# Design review: a minibinder against a DUF4267 domain-containing protein

## The starting design and its pose

The starting design was a 93-residue minibinder that laid two helices and their connecting loop across a largely helical surface of a DUF4267 domain-containing protein from a Thermoleophilaceae bacterium. All structures and binding effects described here were computed, not observed.

Target sequence: MPSTRTLTTAFALSRLLFGVGLIAAPNKLSARWIGEDGERGPVQVIIRGLGARDIALSAGALACLRNDDQLAIWLAGAIVADLTDVASIFAPPASQLPDNARLGTVLLGGGAAAAGAALLSRVKG

Starting design: MSEKEKEKEKRVKESSAEVISAAGRVLESVLKLPERDEEPTEETLELLPDLVEAAANVLLAAAAGDPAALAYAKSEFDEIYAAVKRALEQQLQ

Folding the sequences together gives this model.
Amino acid sequence: MPSTRTLTTAFALSRLLFGVGLIAAPNKLSARWIGEDGERGPVQVIIRGLGARDIALSAGALACLRNDDQLAIWLAGAIVADLTDVASIFAPPASQLPDNARLGTVLLGGGAAAAGAALLSRVKG
Amino acid sequence: MSEKEKEKEKRVKESSAEVISAAGRVLESVLKLPERDEEPTEETLELLPDLVEAAANVLLAAAAGDPAALAYAKSEFDEIYAAVKRALEQQLQ
């Protein structure tokens, strides 16, 4: 049975990989999410900012693995970020989004939020 | 896009790929620990925040376009990665 520390470490490392990817290839990682708008320079500035957000959330969680009170704050921040991503994909009309963008965001962002919530429950429980 | 901007973007992409490869190998090792009913050692837990900071410094140096700063940041990252890798390999042997 995996410990909360092992699961949180894996969760944070996965988030780091995704965040670095958003900085490195904002257009490619955003294609299924926002389509051709991912090729626009101003959009890429924002996507790289999202990458930096995920790197910061990863670093914070890893730095606090031995302090449950502080770790809980970082996990809550990650949940907020992930749920905001999910909620935001429903704000524009579906016609403005690539096929399956909502499904993909709900699965990835919702899955990440659910994992974060489970970890938070373990940390507080 | 100017030649300077293209070179900066290439440096960031190449440096990011190196960071992703290293972090992916660390993640792969961490995911083997549950089958052994183990968690990361204290040494590994102390090193992981340093690894993320070093990764961020590599990306910042690549974006800044300073070859000496990038070489230094990569050297620091590689050193910490090697320490994390060794700690995990010793645990998994």

Binder helix 1 ran along a mostly hydrophobic strip that included target Ala10, Leu13, Leu17, Val20 and Ala24. Helix 2 covered target Leu16, Ala59, Leu62 and Ala63, and its acidic residues met target Arg5 and Arg66. The loop lay against the target's N-terminus.

## The rim of the interface

The first mutant, Glu46Asp, shortened a helix 2 side chain that formed a salt bridge with target Arg66. With this edit, predicted affinity rose, and the mutant became the working design. Asp46 kept the bridge, and binder Glu39 gained one with target Arg5. The shorter acid may have let the nearby loop settle more favorably.

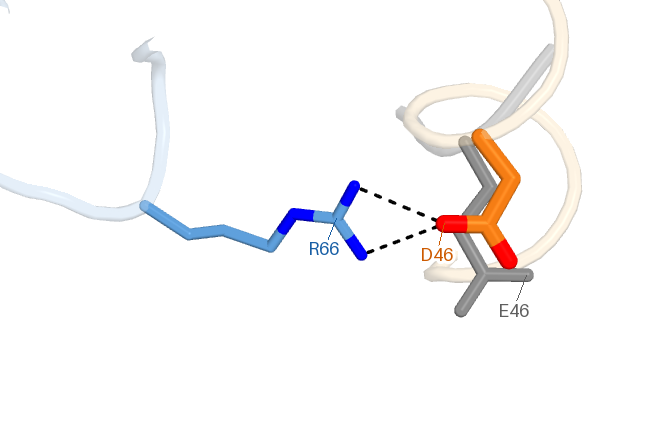
Glu46Asp beside target Arg66, with the old side chain in gray, the new one in orange and target residues in blue. In every panel, a dashed line is a polar contact in that particular model; the discussion ignores those that don't recur across predictions.

Ser16Glu placed an acid on helix 1, where serine had rested against target Ala24. Grafting it onto the working design greatly loosened the predicted grip. No reliable bound arrangement emerged, perhaps because a long, charged side chain suited this nonpolar spot poorly.

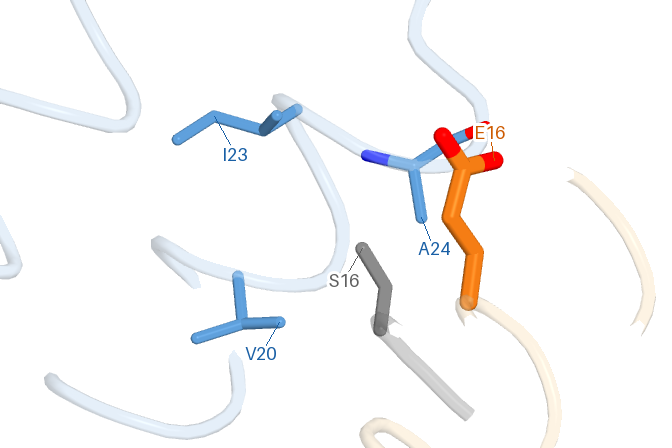
Ser16Glu, overlaid on the earlier design's pose, near target Val20, Ile23 and Ala24.

Leu45Trp enlarged a helix 2 residue nestled among target Arg5, Leu65 and Arg66. Modelled binding weakened sharply, and the binder could not be placed with confidence. The indole was probably too bulky for the space leucine had filled.

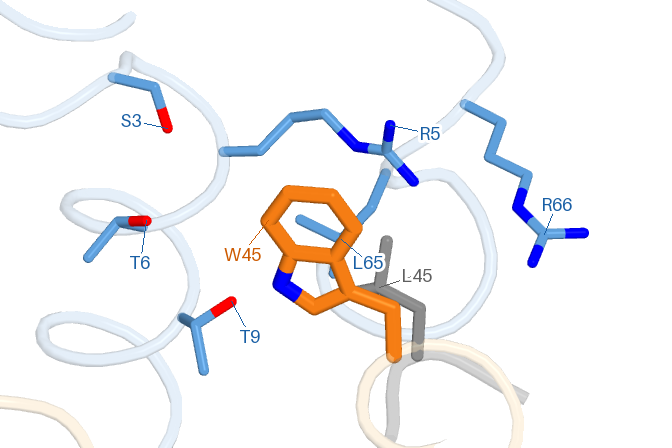
Leu45Trp among target Arg5, Thr6, Leu65 and Arg66.

Pro40Tyr+Leu45Gln changed the same leucine along with the loop proline that touched target Thr6. With this pair, predicted affinity fell steeply, leaving no dependable pose. Lost loop rigidity, added bulk or a polar amide in place of leucine could each have contributed.

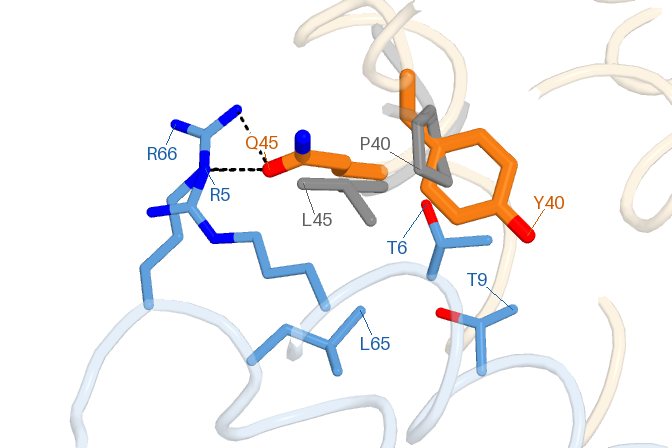
Pro40Tyr+Leu45Gln near target Arg5, Thr6, Thr9, Leu65 and Arg66.

## The helical faces and the connecting loop

Leu27Val trimmed a helix 1 residue lying on target Ala10 and Leu13. Adding it to the working design loosened the computed grip considerably. Val27 reached only target Leu13, while binder Val26 and Leu31 picked up target Leu13 and Ala10, respectively. Those contacts apparently could not replace the reach of leucine.

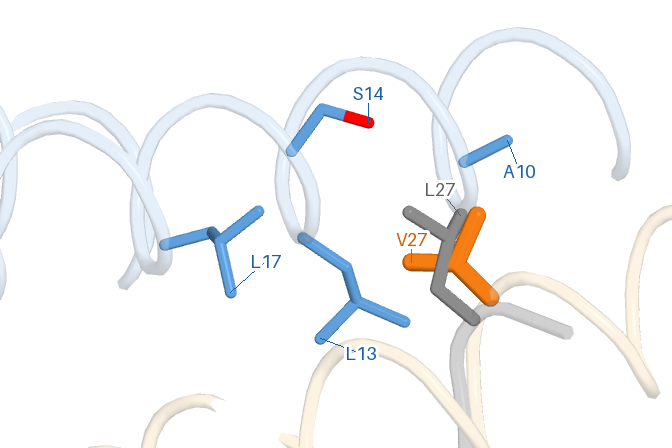
Leu27Val facing target Ala10, Leu13, Ser14 and Leu17.

Glu39Gln neutralized the loop residue that lay against target Ser3 and formed a salt bridge with Arg5. With this edit, predicted binding weakened. Gln39 touched and hydrogen-bonded to target Ser3 but let go of Arg5, and binder Pro49 lost target Leu62. Because the two side chains are similar in size, the missing charge was the likely cause.

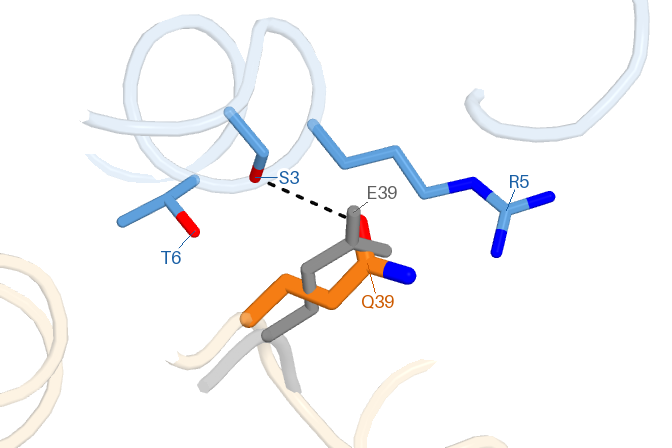
Glu39Gln beside target Ser3, Arg5 and Thr6.

Leu45Val+Val52Phe altered helix 2, shrinking the leucine beside target Arg5, Leu65 and Arg66 and enlarging the valine on target Leu16 and Ala59. Expected affinity dropped a long way, and the mutant had no trustworthy pose. Val45 may have left a gap, or Phe52 may have crowded the target; the pair did not separate these effects.

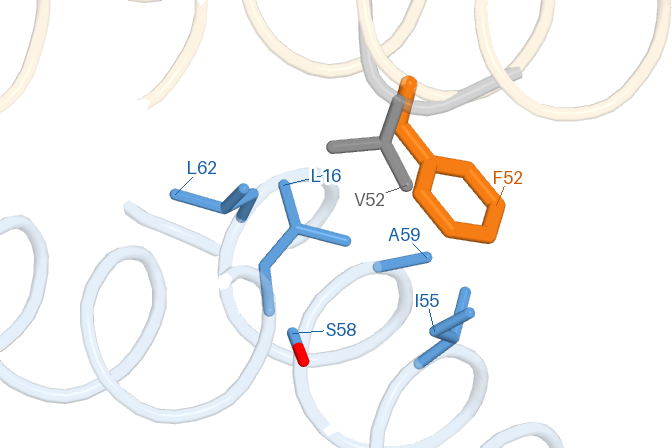
The Val52Phe edit among target Leu16, Ile55, Ser58, Ala59 and Leu62.

Val30Tyr introduced an aromatic ring where helix 1 touched target Thr9. On the working design, it made the modelled grip much looser. The binder's position became uncertain, plausibly because the helices passed too close there to admit tyrosine.

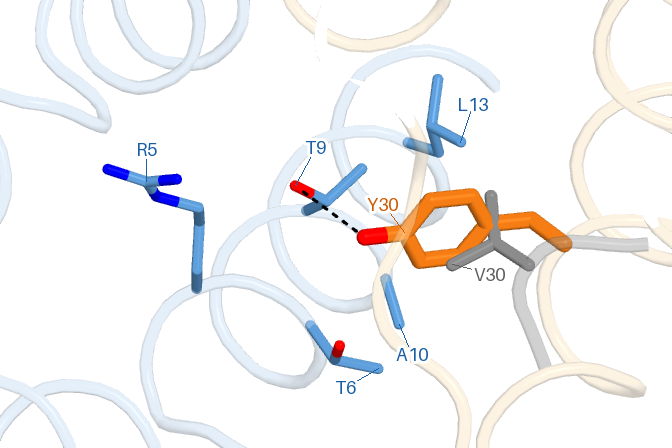
Val30Tyr near target Thr6, Thr9, Ala10 and Leu13.

Val26Lys+Leu27Val put a charge at a helix 1 position that only grazed target Leu13, and again shortened the leucine on target Ala10 and Leu13. Predicted binding weakened greatly, with no convincing complex. Leu27Val had been very costly alone, so the lysine's share was unclear.

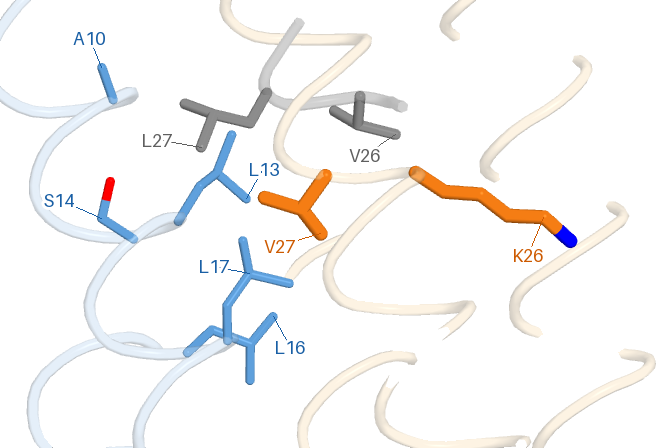
Val26Lys+Leu27Val, overlaid on the earlier design's pose, near target Ala10, Leu13 and Leu17.

Glu39Ile replaced the loop acid at target Ser3 and Arg5 with a branched hydrocarbon. With it, computed affinity fell sharply, and no pose was well supported. Isoleucine offered neither a charge nor a side-chain hydrogen bond, which may explain why it fared worse than glutamine.

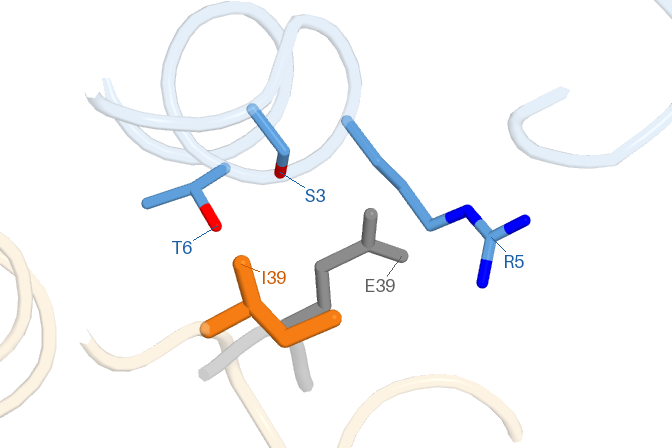
Glu39Ile beside target Ser3, Arg5 and Thr6.

Ser16Ile made the helix 1 contact with target Ala24 larger and nonpolar. Grafted onto the working design, it loosened the predicted grip. Ile16 still touched Ala24, and binder Leu59 gained target Ile23. However, binder Val19 and Ile20 lost target Val20 and Leu17, respectively, and the salt bridge from binder Glu9 to target Arg48 disappeared. The added bulk may have nudged this end of the helix away.

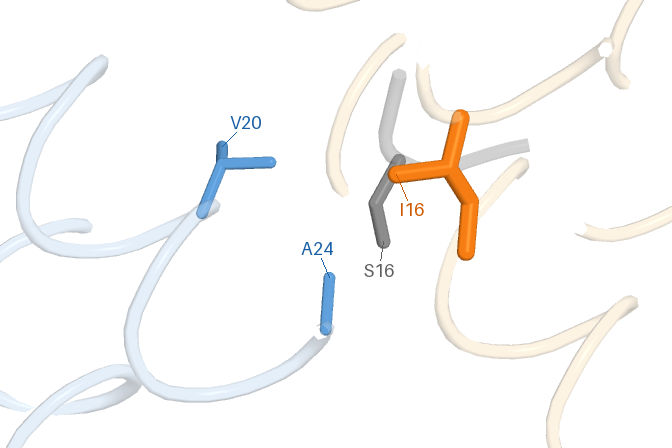
Ser16Ile facing target Val20 and Ala24.

## Helix 2 and the loop leading into it

Leu48Ala cut back a helix 2 side chain resting on target Leu62. Modelled binding weakened. Ala48 still touched Leu62, but binder Glu39 lost both its packing and its salt bridge with target Arg5. Thinner hydrophobic cover may have let the loop shift.

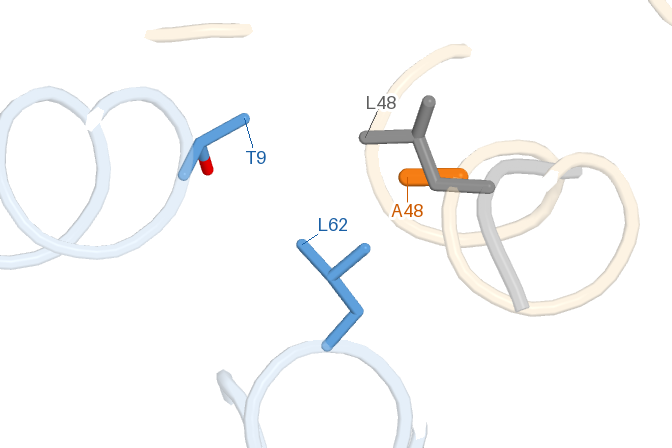
Leu48Ala near target Thr9 and Leu62.

Pro40Gln replaced the loop proline on target Thr6 with a flexible, polar residue. Predicted affinity fell steeply, and the binder found no reliable placement. As with the earlier tyrosine-containing pair, the result suggested that proline helped hold the loop in shape.

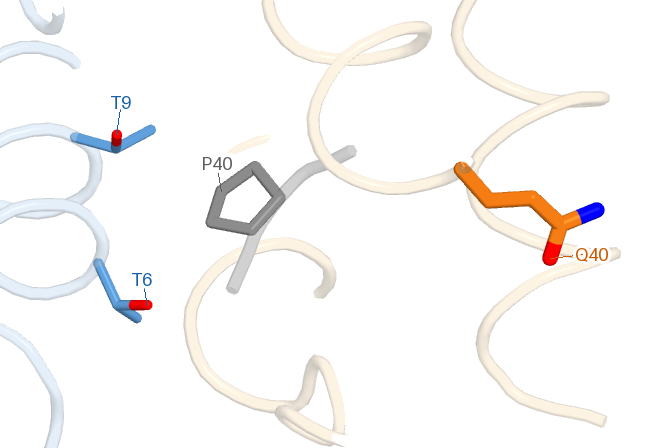
Pro40Gln, overlaid on the earlier design's pose, beside target Thr6 and Thr9.

Val52Lys brought a charge to the helix 2 contact with target Leu16 and Ala59. Adding it to the working design greatly loosened the expected grip. No credible pose remained, probably because lysine was long and costly to bury against nonpolar residues.

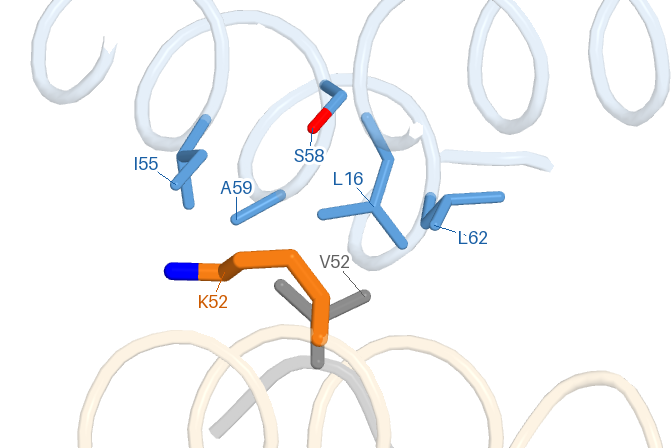
Val52Lys among target Leu16, Ile55, Ser58, Ala59 and Leu62.

Val52Ala reduced the same side chain, on target Leu16 and Ala59, to a methyl group. Predicted binding improved, and the edit joined Glu46Asp in the working design. Ala52 kept both partners and binder Leu59 gained target Ile23, although the salt bridges from binder Glu9 to target Arg48 and from binder Glu42 to target Arg5 were lost. The smaller residue may have allowed helix 2 to sit closer.

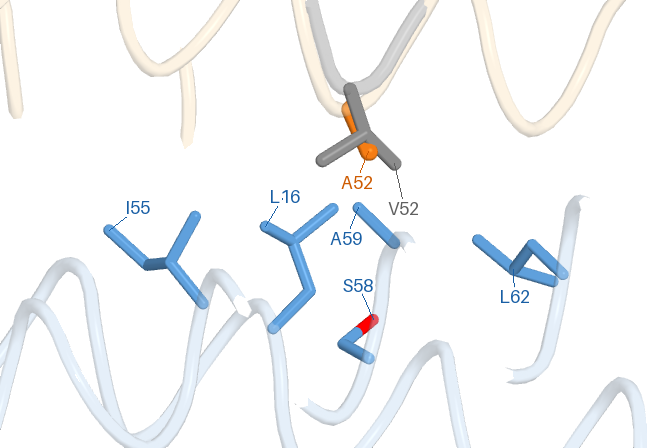
Val52Ala among target Leu16, Ile55, Ser58, Ala59 and Leu62.

## The target's first helix and N-terminus

Ile20Phe+Ala23Ile enlarged neighboring residues on binder helix 1, the first touching target Leu17 and Val20 and the second target Leu17. With this pair, predicted affinity rose, and both edits were carried forward. Each kept its old partners, while Phe20 added target Gly21 and binder Ile23 added target Leu16. Binder Val26 and Val30 gained target Leu13, and binder Pro40 gained target Thr9. Meanwhile, binder Ser16, Val19 and Leu45 lost target Ala24, Val20 and Arg5, respectively. Fuller coverage of the hydrophobic strip probably outweighed those losses, though neither edit was tested alone.

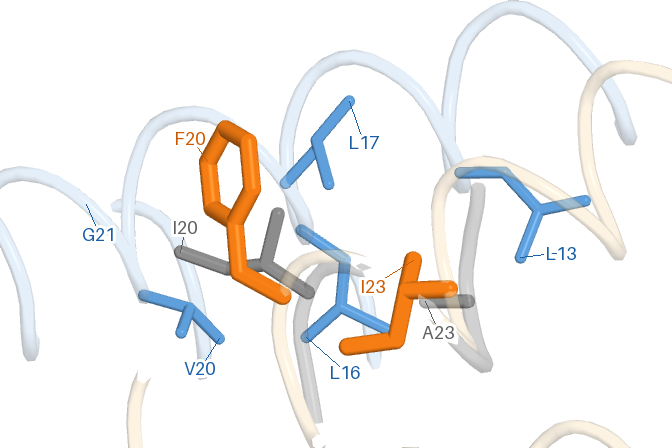
Ile20Phe+Ala23Ile against target Leu13, Leu16, Leu17, Val20 and Gly21.

Glu39Trp replaced the loop acid, which now hydrogen-bonded to target Ser3 as well as pairing with Arg5. Grafting it onto the working design made the computed grip far looser. Trp39 retained only packing against Ser3, again suggesting that this position needed a negative charge.

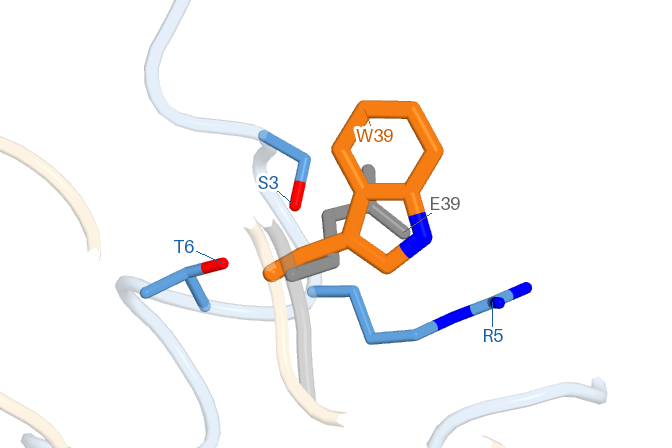
Glu39Trp beside target Ser3, Arg5 and Thr6.

## The whole interface

The best design carried Ile20Phe+Ala23Ile+Glu46Asp+Val52Ala. It was predicted to bind far better than the starting design, and its interface was modelled with confidence.

Final design: MSEKEKEKEKRVKESSAEVFSAIGRVLESVLKLPERDEEPTEETLDLLPDLAEAAANVLLAAAAGDPAALAYAKSEFDEIYAAVKRALEQQLQ

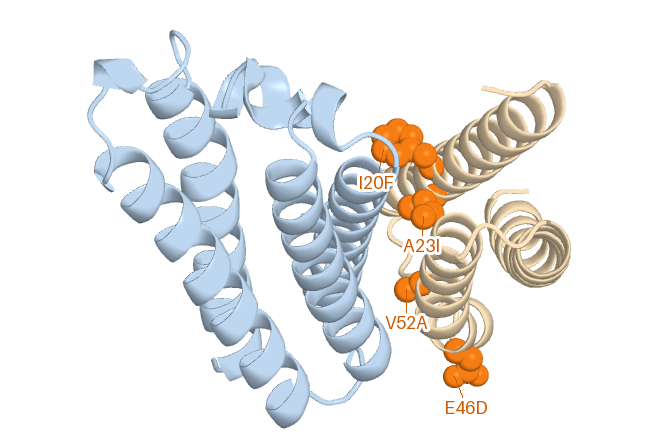
The final complex, with the target in pale blue, the binder in pale orange and side chains that differ from the start as orange spheres.

The predictions favored close hydrophobic coverage of the target strip from Ala10 to Gly21. On binder helix 1, that meant Phe20 and Ile23 together, the full reach of Leu27, and a compact Val30. On helix 2, they favored a small Ala52 opposite target Leu16 and Ala59, with leucines at binder positions 45 and 48 against target Leu65 and Leu62.

At the polar end, the predictions favored acids facing the target's arginines: binder Glu39 at Arg5, and binder Asp46 at Arg66, alongside the untested Glu42. They also favored keeping the loop's Pro40. The binder changes they argued against were removing the charge at position 39, shortening 27 or 48, enlarging 16, burying a lysine at 52, and placing a large aromatic at 30 or 45.